# Side-chain substitutions in a minibinder against a Thiolapillus protein

The target is a reverse transcriptase domain-containing protein from Thiolapillus sp., possibly one domain of it.

Target sequence: MDHDILFHRLEHVFGIQNSALSFFRSYLTERKQMVSISGYSSNPSTLLHGVPQGSVLGPILFLLYTQPLSQIIDRHSVSHSEFADDSQLYDSVPREQFDSLLSNMQSCVDDVKLWMTQNKLQLNEGKTEALLIDPQNSPNLPLSITIGQNDICFSRSVRNLGVIFDDKLSMKQQVSKICQSAYLELRRISSIRHVLTVDATKTLVTSLVLSRLDYCNSLLSGIPQQLIDKLQKVQNCSARLIFKTSKCTHVSPLLAKLHWLPIAQRIDYKISSLCYDVVSDTAPL

Starting minibinder: PSPNVRNLIEASEELIALPEGASKERIREVLVKMFIAMRKIEYETEDERIKRAADEAINLLLEYARTLDEEIKQMMLAATSFVIMIASN

Predicted structure:
Amino acid sequence: MDHDILFHRLEHVFGIQNSALSFFRSYLTERKQMVSISGYSSNPSTLLHGVPQGSVLGPILFLLYTQPLSQIIDRHSVSHSEFADDSQLYDSVPREQFDSLLSNMQSCVDDVKLWMTQNKLQLNEGKTEALLIDPQNSPNLPLSITIGQNDICFSRSVRNLGVIFDDKLSMKQQVSKICQSAYLELRRISSIRHVLTVDATKTLVTSLVLSRLDYCNSLLSGIPQQLIDKLQKVQNCSARLIFKTSKCTHVSPLLAKLHWLPIAQRIDYKISSLCYDVVSDTAPL
Amino acid sequence: PSPNVRNLIEASEELIALPEGASKERIREVLVKMFIAMRKIEYETEDERIKRAADEAINLLLEYARTLDEEIKQMMLAATSFVIMIASN
Repeated sequence: MDHDILFHRLEHVFGIQNSALSFFRSYLTERKQMVSISGYSSNPSTLLHGVPQGSVLGPILFLLYTQPLSQIIDRHSVSHSEFADDSQLYDSVPREQFDSLLSNMQSCVDDVKLWMTQNKLQLNEGKTEALLIDPQNSPNLPLSITIGQNDICFSRSVRNLGVIFDDKLSMKQQVSKICQSAYLELRRISSIRHVLTVDATKTLVTSLVLSRLDYCNSLLSGIPQQLIDKLQKVQNCSARLIFKTSKCTHVSPLLAKLHWLPIAQRIDYKISSLCYDVVSDTAPL
Repeated sequence: PSPNVRNLIEASEELIALPEGASKERIREVLVKMFIAMRKIEYETEDERIKRAADEAINLLLEYARTLDEEIKQMMLAATSFVIMIASN
């Protein structure tokens, strides 16, 4: 390929400008440099002072360093959970005690902020979220927690470790997001299905669709059958795409051929697997 | 770089290294690896610039998978290189 002809077409057909065109010239002539340019590191704002980033000991040292923080939170009788560099504060009270809950949480957050400042740690106030879960929908409640000079407004839903939780714990928004994402992936895979083998299609579906259906699916235990049916339709569509069958084809033989459990059984299996790991002391920390 | 960016680099290098007589099936197997890596990069980032670049590269990748047109291949590789560059910063 004559590179001058290619660059002319990139510029005139695709409207690629000088800086982007210079990048393409570098790629085509010095492709070895493109491979060596890598390194994205997101330093969490809650990183412990003096703890090495990404070390095997980092999580352990973080737990030890934050031990006094755990005691501060416990004094407020607020529950907490830590995962890597994220902390969660949560509490549950009868509805008539909600004002007391908000005051107690505010006091807890104030003490946490003070401790972190004294220990040269920073809260990322821009990534801090608050959720009030009230199945009976009580909209007249105070809507914020204050951290320093910032008010953190309560949301109707929050994302936690890639899962959307709503103010009713219905999981409806999470299921809707899963299905929407999965159907978009299926549409893209479908556009090239005719040139793919069954095995190549199965690889795409497993990596891009089933992984989303299975992510934290134990949290979907007990959801209404209507939501289970929505997830089941996605899995059914996936199986039909792999075998190029119509919507009229019975899906159960296809799932059996793929060795796929239906959605409800996948959730039940995940819960059984987690229980086994806890009993046998093989559960991850 | 993220594991997905590394996977995209490796698959792109594999595509470039294929001999001229490589079968259509072999080419498409490598494109599947690139597709998976590109989608995961798009999903994992909050940077809208990276999302848009990955989406455009995927559109070219899908067209190359259908046609195996050499001009589309070059456009797809250029778009992929741009994704790698901005996702690695």

All structures and effects on binding described here are computational predictions, not measurements.

## The binder's first and fourth helices

The first step, E13->P, replaces a glutamate in binder helix 1 that has no lasting contact with the target. Predicted binding is far weaker, and the variant cannot be placed on the target with confidence. Proline lacks the amide hydrogen that a helix relies on, so the damage is probably to the binder's own fold.

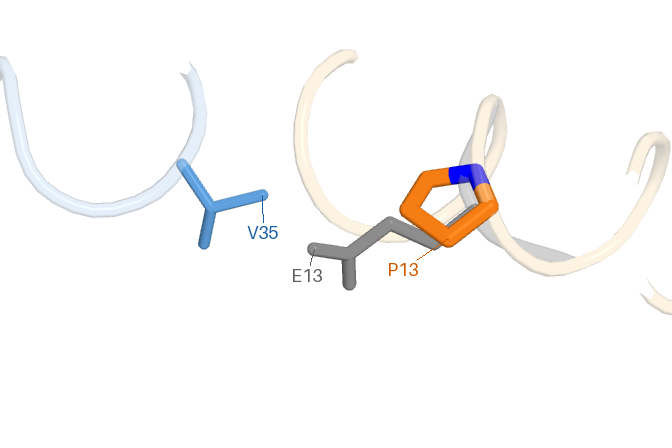
E13->P is laid onto the earlier pose near target V35, with the old side chain in gray, the new one in orange and the target in blue. Throughout, dashed lines are the polar contacts of just the one model drawn; the text counts only contacts that most of the models share.

In helix 4, F82->W enlarges a side chain that only grazes target F24. The variant scores level with the starting sequence, which remains the working design. The binder shifts, and the tryptophan finds no steady partner, which may be why the larger ring adds nothing.

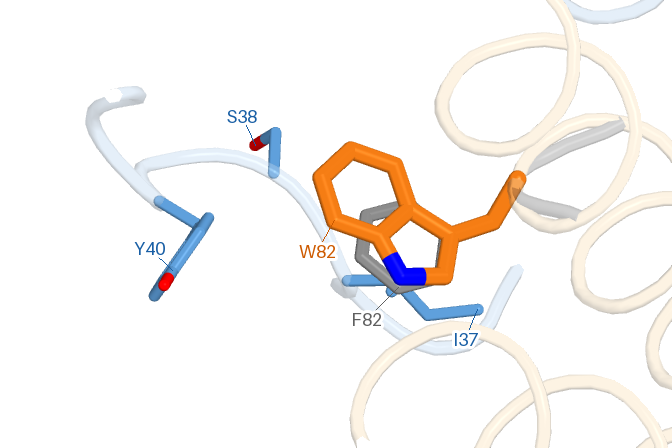
F82->W is shown near target I37, S38 and Y40, with the old binder laid onto the new pose.

I84->R puts a charge on the same helix, in place of an isoleucine with no regular target contact. The substitution is predicted to be harmless but brings no gain, and it is not kept. Although the pose moves, the arginine also fails to engage the target.

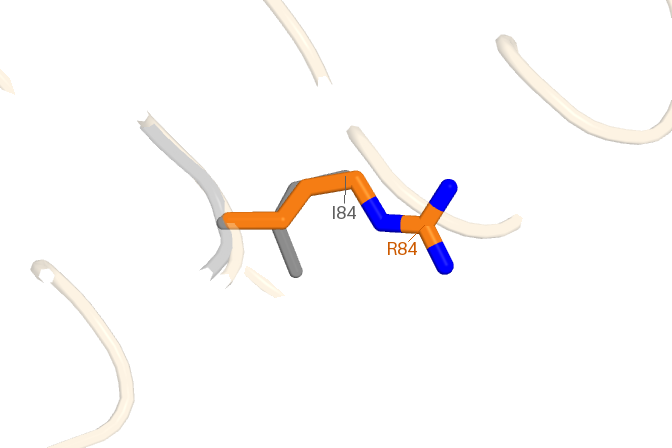
I84->R is shown with the old binder laid onto the new pose and no target residue close enough to draw.

## The binding face and its surroundings

R39->Y alters binder helix 2, where the arginine forms a salt bridge with target E185, rests against R188 and L208, and lies near the positive charges of R188 and R212. This step is predicted to destabilize the complex and is discarded. Tyrosine lies against target E185 and L208 in a shifted pose. Binder A65 gains contact with target I192 as binder F35 loses it, binder E25 leaves target T197, and binder E42 nears the like charge of target E185. Losing the salt bridge while fitting in a rigid ring may cost more than the relief from repulsion returns.

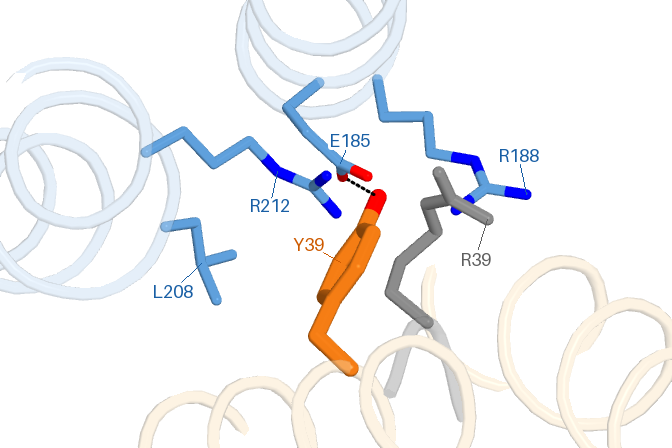
R39->Y is shown among target E185, R188, L208 and R212.

Back in helix 1, I16->G removes a side chain that brushes target Y27. Predicted binding is essentially unchanged, and the working design keeps its isoleucine. The pose shifts and the faint contact disappears, suggesting that it contributes little.

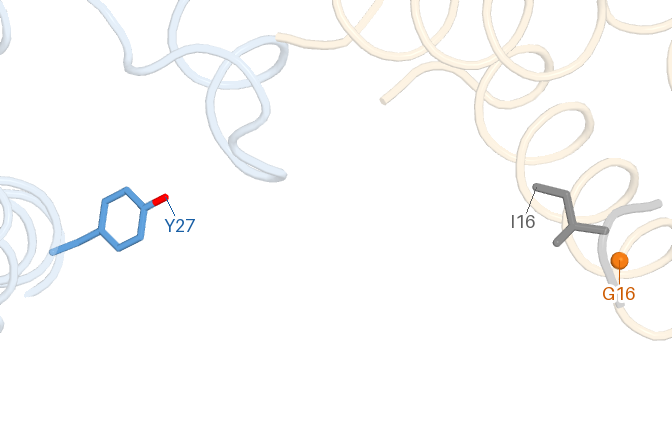
I16->G is shown beside target Y27.

R66->E reverses a charge in binder helix 3, where arginine hydrogen-bonds to target S191 and leans on H194. There is neither a predicted gain nor a loss, and arginine stays. In a shifted pose, glutamate touches target H194 and hydrogen-bonds to it, so one polar contact may stand in for another.

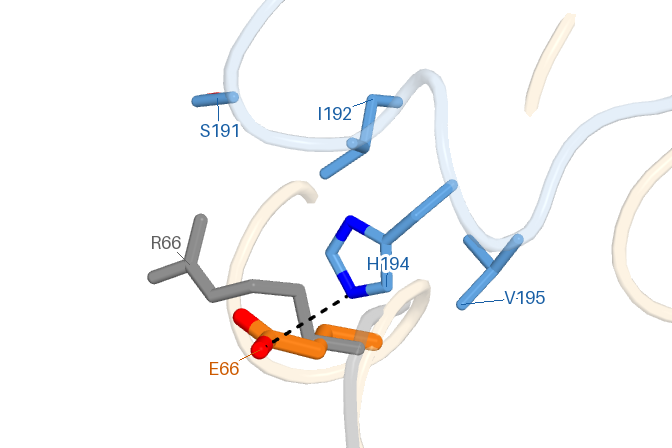
R66->E is shown with target S191, I192, H194 and V195.

The next step, M75->R, replaces a helix 4 methionine that has no persistent contact with the target. It is predicted to stabilize the complex, and this variant becomes the working design. The pose shifts, but the arginine has no steady target partner either, so the contacts do not explain the gain.

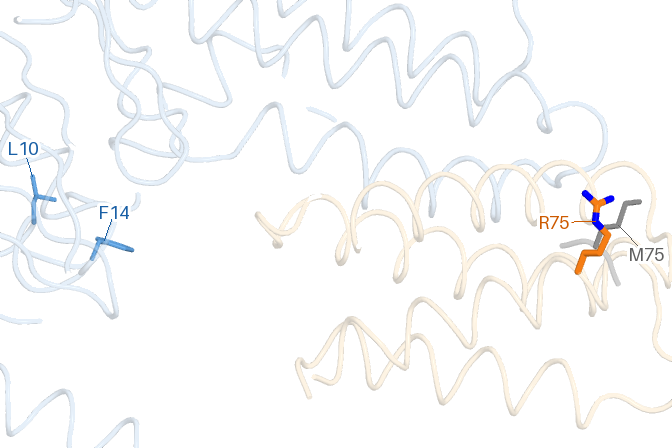
M75->R is shown with target L10 and F14.

## The target surface from R188 to T197

L62->P changes a leucine in binder helix 3 that sits against target R188 and I192. The variant scores far below the working design, and no reliable binding arrangement emerges. Proline probably both distorts the helix and removes useful nonpolar packing, effects that this step cannot separate.

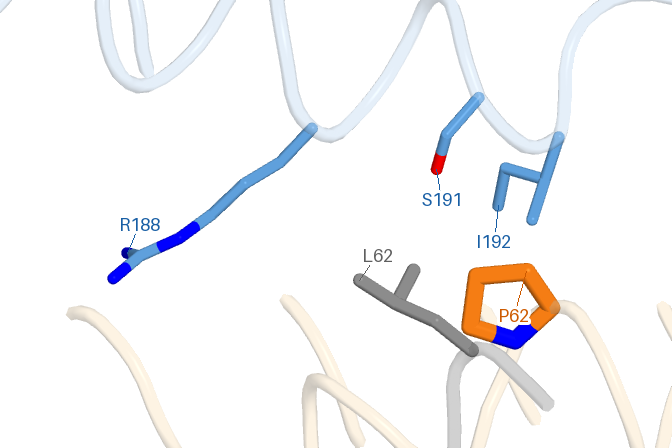
L62->P is laid onto the earlier pose beside target R188, S191 and I192.

In helix 2, E42->I removes a glutamate that, in the working design, makes only glancing contact with target R188. Predicted binding holds steady, and the substitution is not adopted. Isoleucine makes no lasting contact. Elsewhere, binder Y43 gains hydrogen bonds to target E185 and R212 while binder D55 loses its salt bridge to target R188, changes that may offset each other.

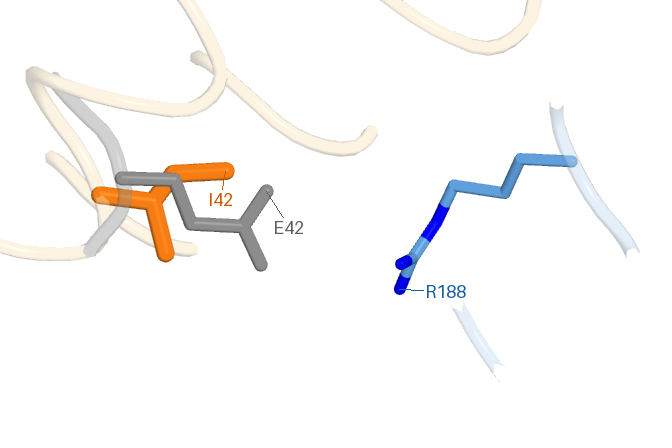
E42->I is shown next to target R188.

R66->K keeps the positive charge of the binder arginine, which now lies against target I192 and H194 while hydrogen-bonding to S191. The exchange is predicted to be neutral and is set aside. Lysine preserves the packing without the hydrogen bond, which therefore seems dispensable.

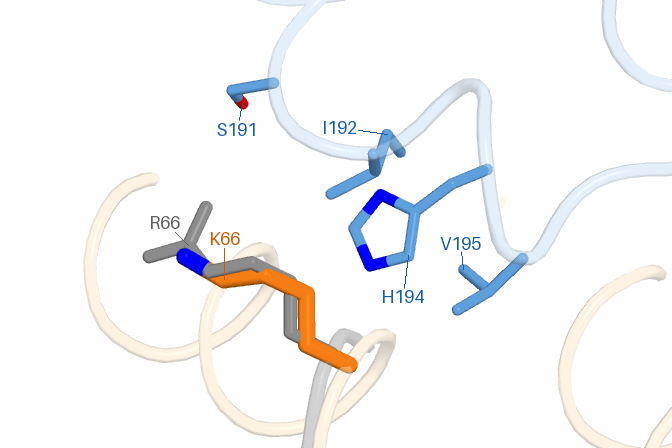
R66->K is shown with target S191, I192, H194 and V195.

R66->T replaces that same arginine with a short, uncharged side chain. The variant scores about the same as the working design, which again stands. Threonine retains only the contact with target I192, while binder F35 picks up target I189. Neither length nor charge appears to matter much at position 66.

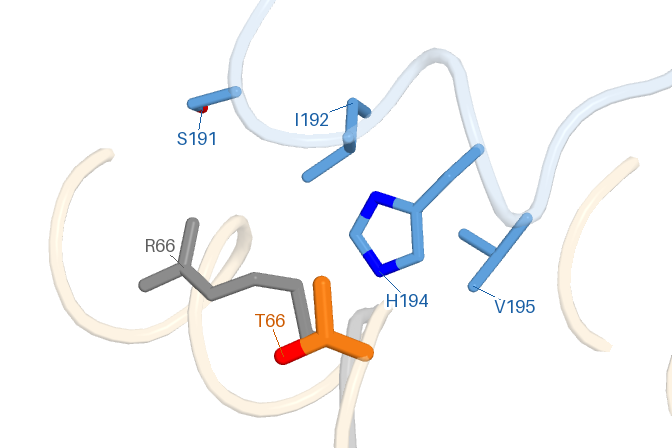
R66->T is shown near target S191, I192, H194 and V195.

Near the start of helix 2, E25->L puts a nonpolar residue where glutamate rests on target T197. It is predicted to make no real difference and is not carried forward. Leucine only skims T197, consistent with a peripheral contact of little weight.

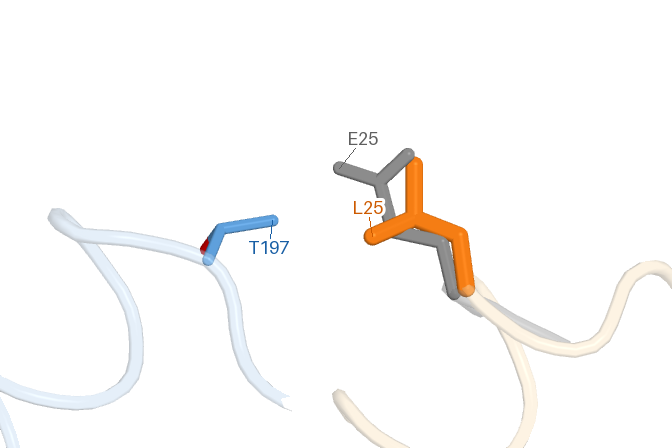
E25->L is shown beside target T197.

L62->F introduces an aromatic ring where the binder leucine meets target R188 and I192. The result is a large predicted loss, leaving the binder without a trustworthy placement. Phenylalanine is nonpolar and compatible with a helix, so its failure alongside proline suggests that this site needs the size and shape of leucine.

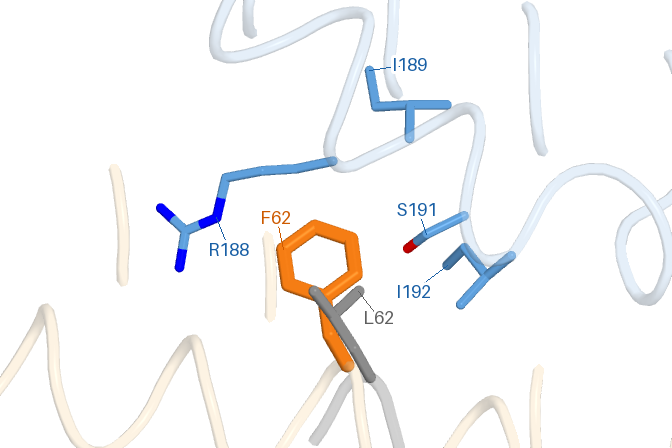
L62->F is shown among target R188, I189, S191 and I192.

## Binder helix 2 against target L204 and L208

V32->Y replaces a small binder side chain nestled against target T203 and L204. This step is predicted to be very harmful, and the complex is no longer confidently modelled. A site that fits valine probably has no room for a large ring with a polar hydroxyl.

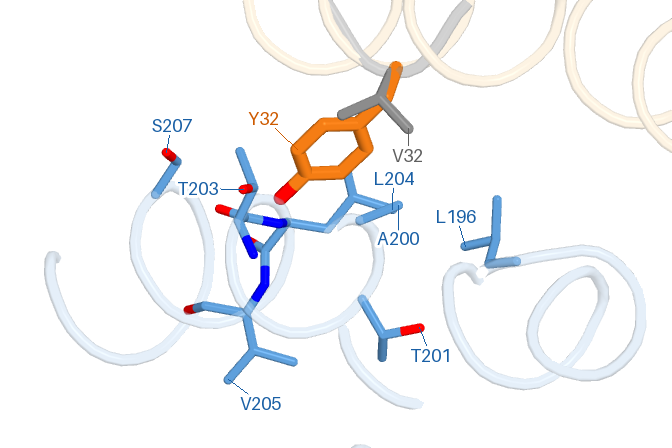
V32->Y is laid onto the earlier pose among target residues including A200, T203, L204 and S207.

R39->A trims away the binder arginine that pairs with target E185, touches R188 and L208, and sits near the like charges of R188 and R212. Predicted binding is stronger, and the substitution joins M75->R in the working design. Alanine keeps the contact with target L208, and its backbone hydrogen-bonds to target R212. Binder F35 reaches target I189, and binder E42 forms a salt bridge with target R188, though it also nears the negative E185. Binder E25 and I36 lose touch with target T197 and T203, respectively. Because tyrosine also removes the charge yet scores below arginine, the likely advantage is small size, perhaps helped by reduced repulsion.

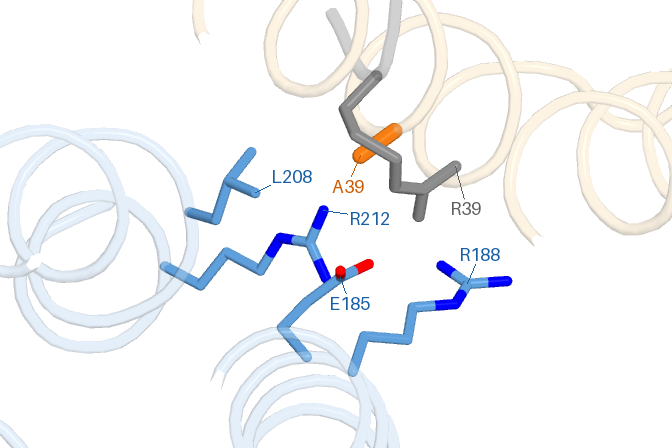
R39->A is shown among target E185, R188, L208 and R212.

A39->I adds branched, nonpolar bulk where the binder alanine touches target L208 and bonds through its backbone to R212. The variant scores below the working design, so alanine is retained. Isoleucine contacts target E185 and L208, but the backbone hydrogen bond disappears. Binder F35 also loses target I189, and binder Y43 loses target K177 and S181. The extra bulk plausibly keeps helix 2 from settling closely.

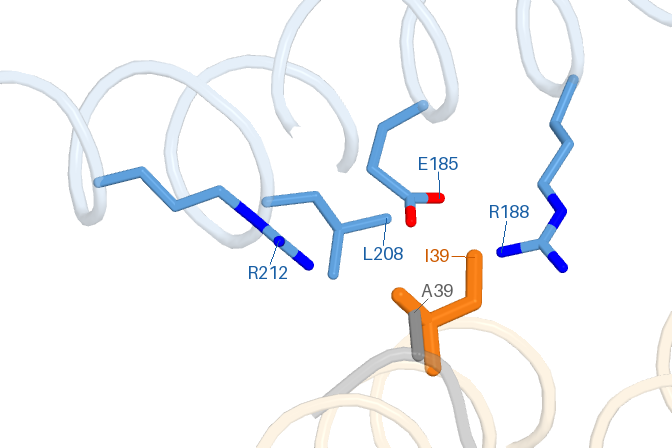
A39->I is shown with target E185, R188, L208 and R212.

## The interface as a whole

The best design combines R39->A and M75->R. It scores far above the starting design, and its interface is predicted with confidence.

Final minibinder: PSPNVRNLIEASEELIALPEGASKERIREVLVKMFIAMAKIEYETEDERIKRAADEAINLLLEYARTLDEEIKQRMLAATSFVIMIASN

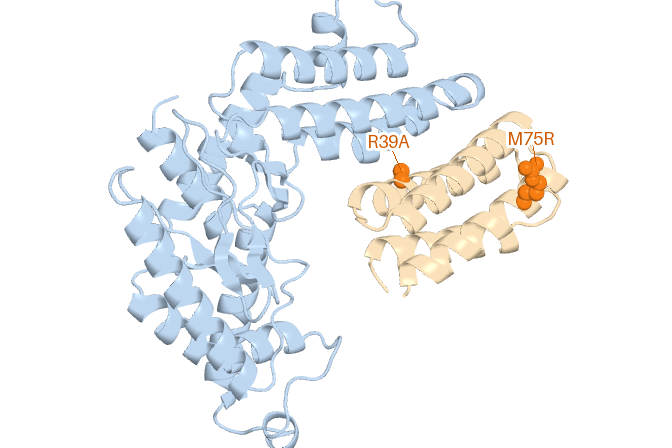
The final complex is shown with the target in pale blue, the binder in pale orange, and the side chains from R39->A and M75->R as orange spheres.

The predictions favor a closely fitted nonpolar core on binder helices 2 and 3. Binder V32, F35, I36 and L62 together cover target I189, I192, L204 and L208 and the side of R188. Positions 32 and 62 do best with their original valine and leucine, while the roles of F35 and I36 are inferred from contacts alone. Position 39 favors a small, uncharged side chain, even at the price of a salt bridge. Arginine is preferred to methionine at position 75, for reasons that remain unclear.

Around the core, binder E42 and D55 pair with target R188, and binder E46 with target R159, although none of these bridges is shown to be essential. Binder positions 25, 42 and 66 tolerate the substitutions tried, as do 16, 82 and 84. The predictions argue against proline at helical positions 13 and 62, aromatic rings at 32 and 62, and bulky side chains at 39.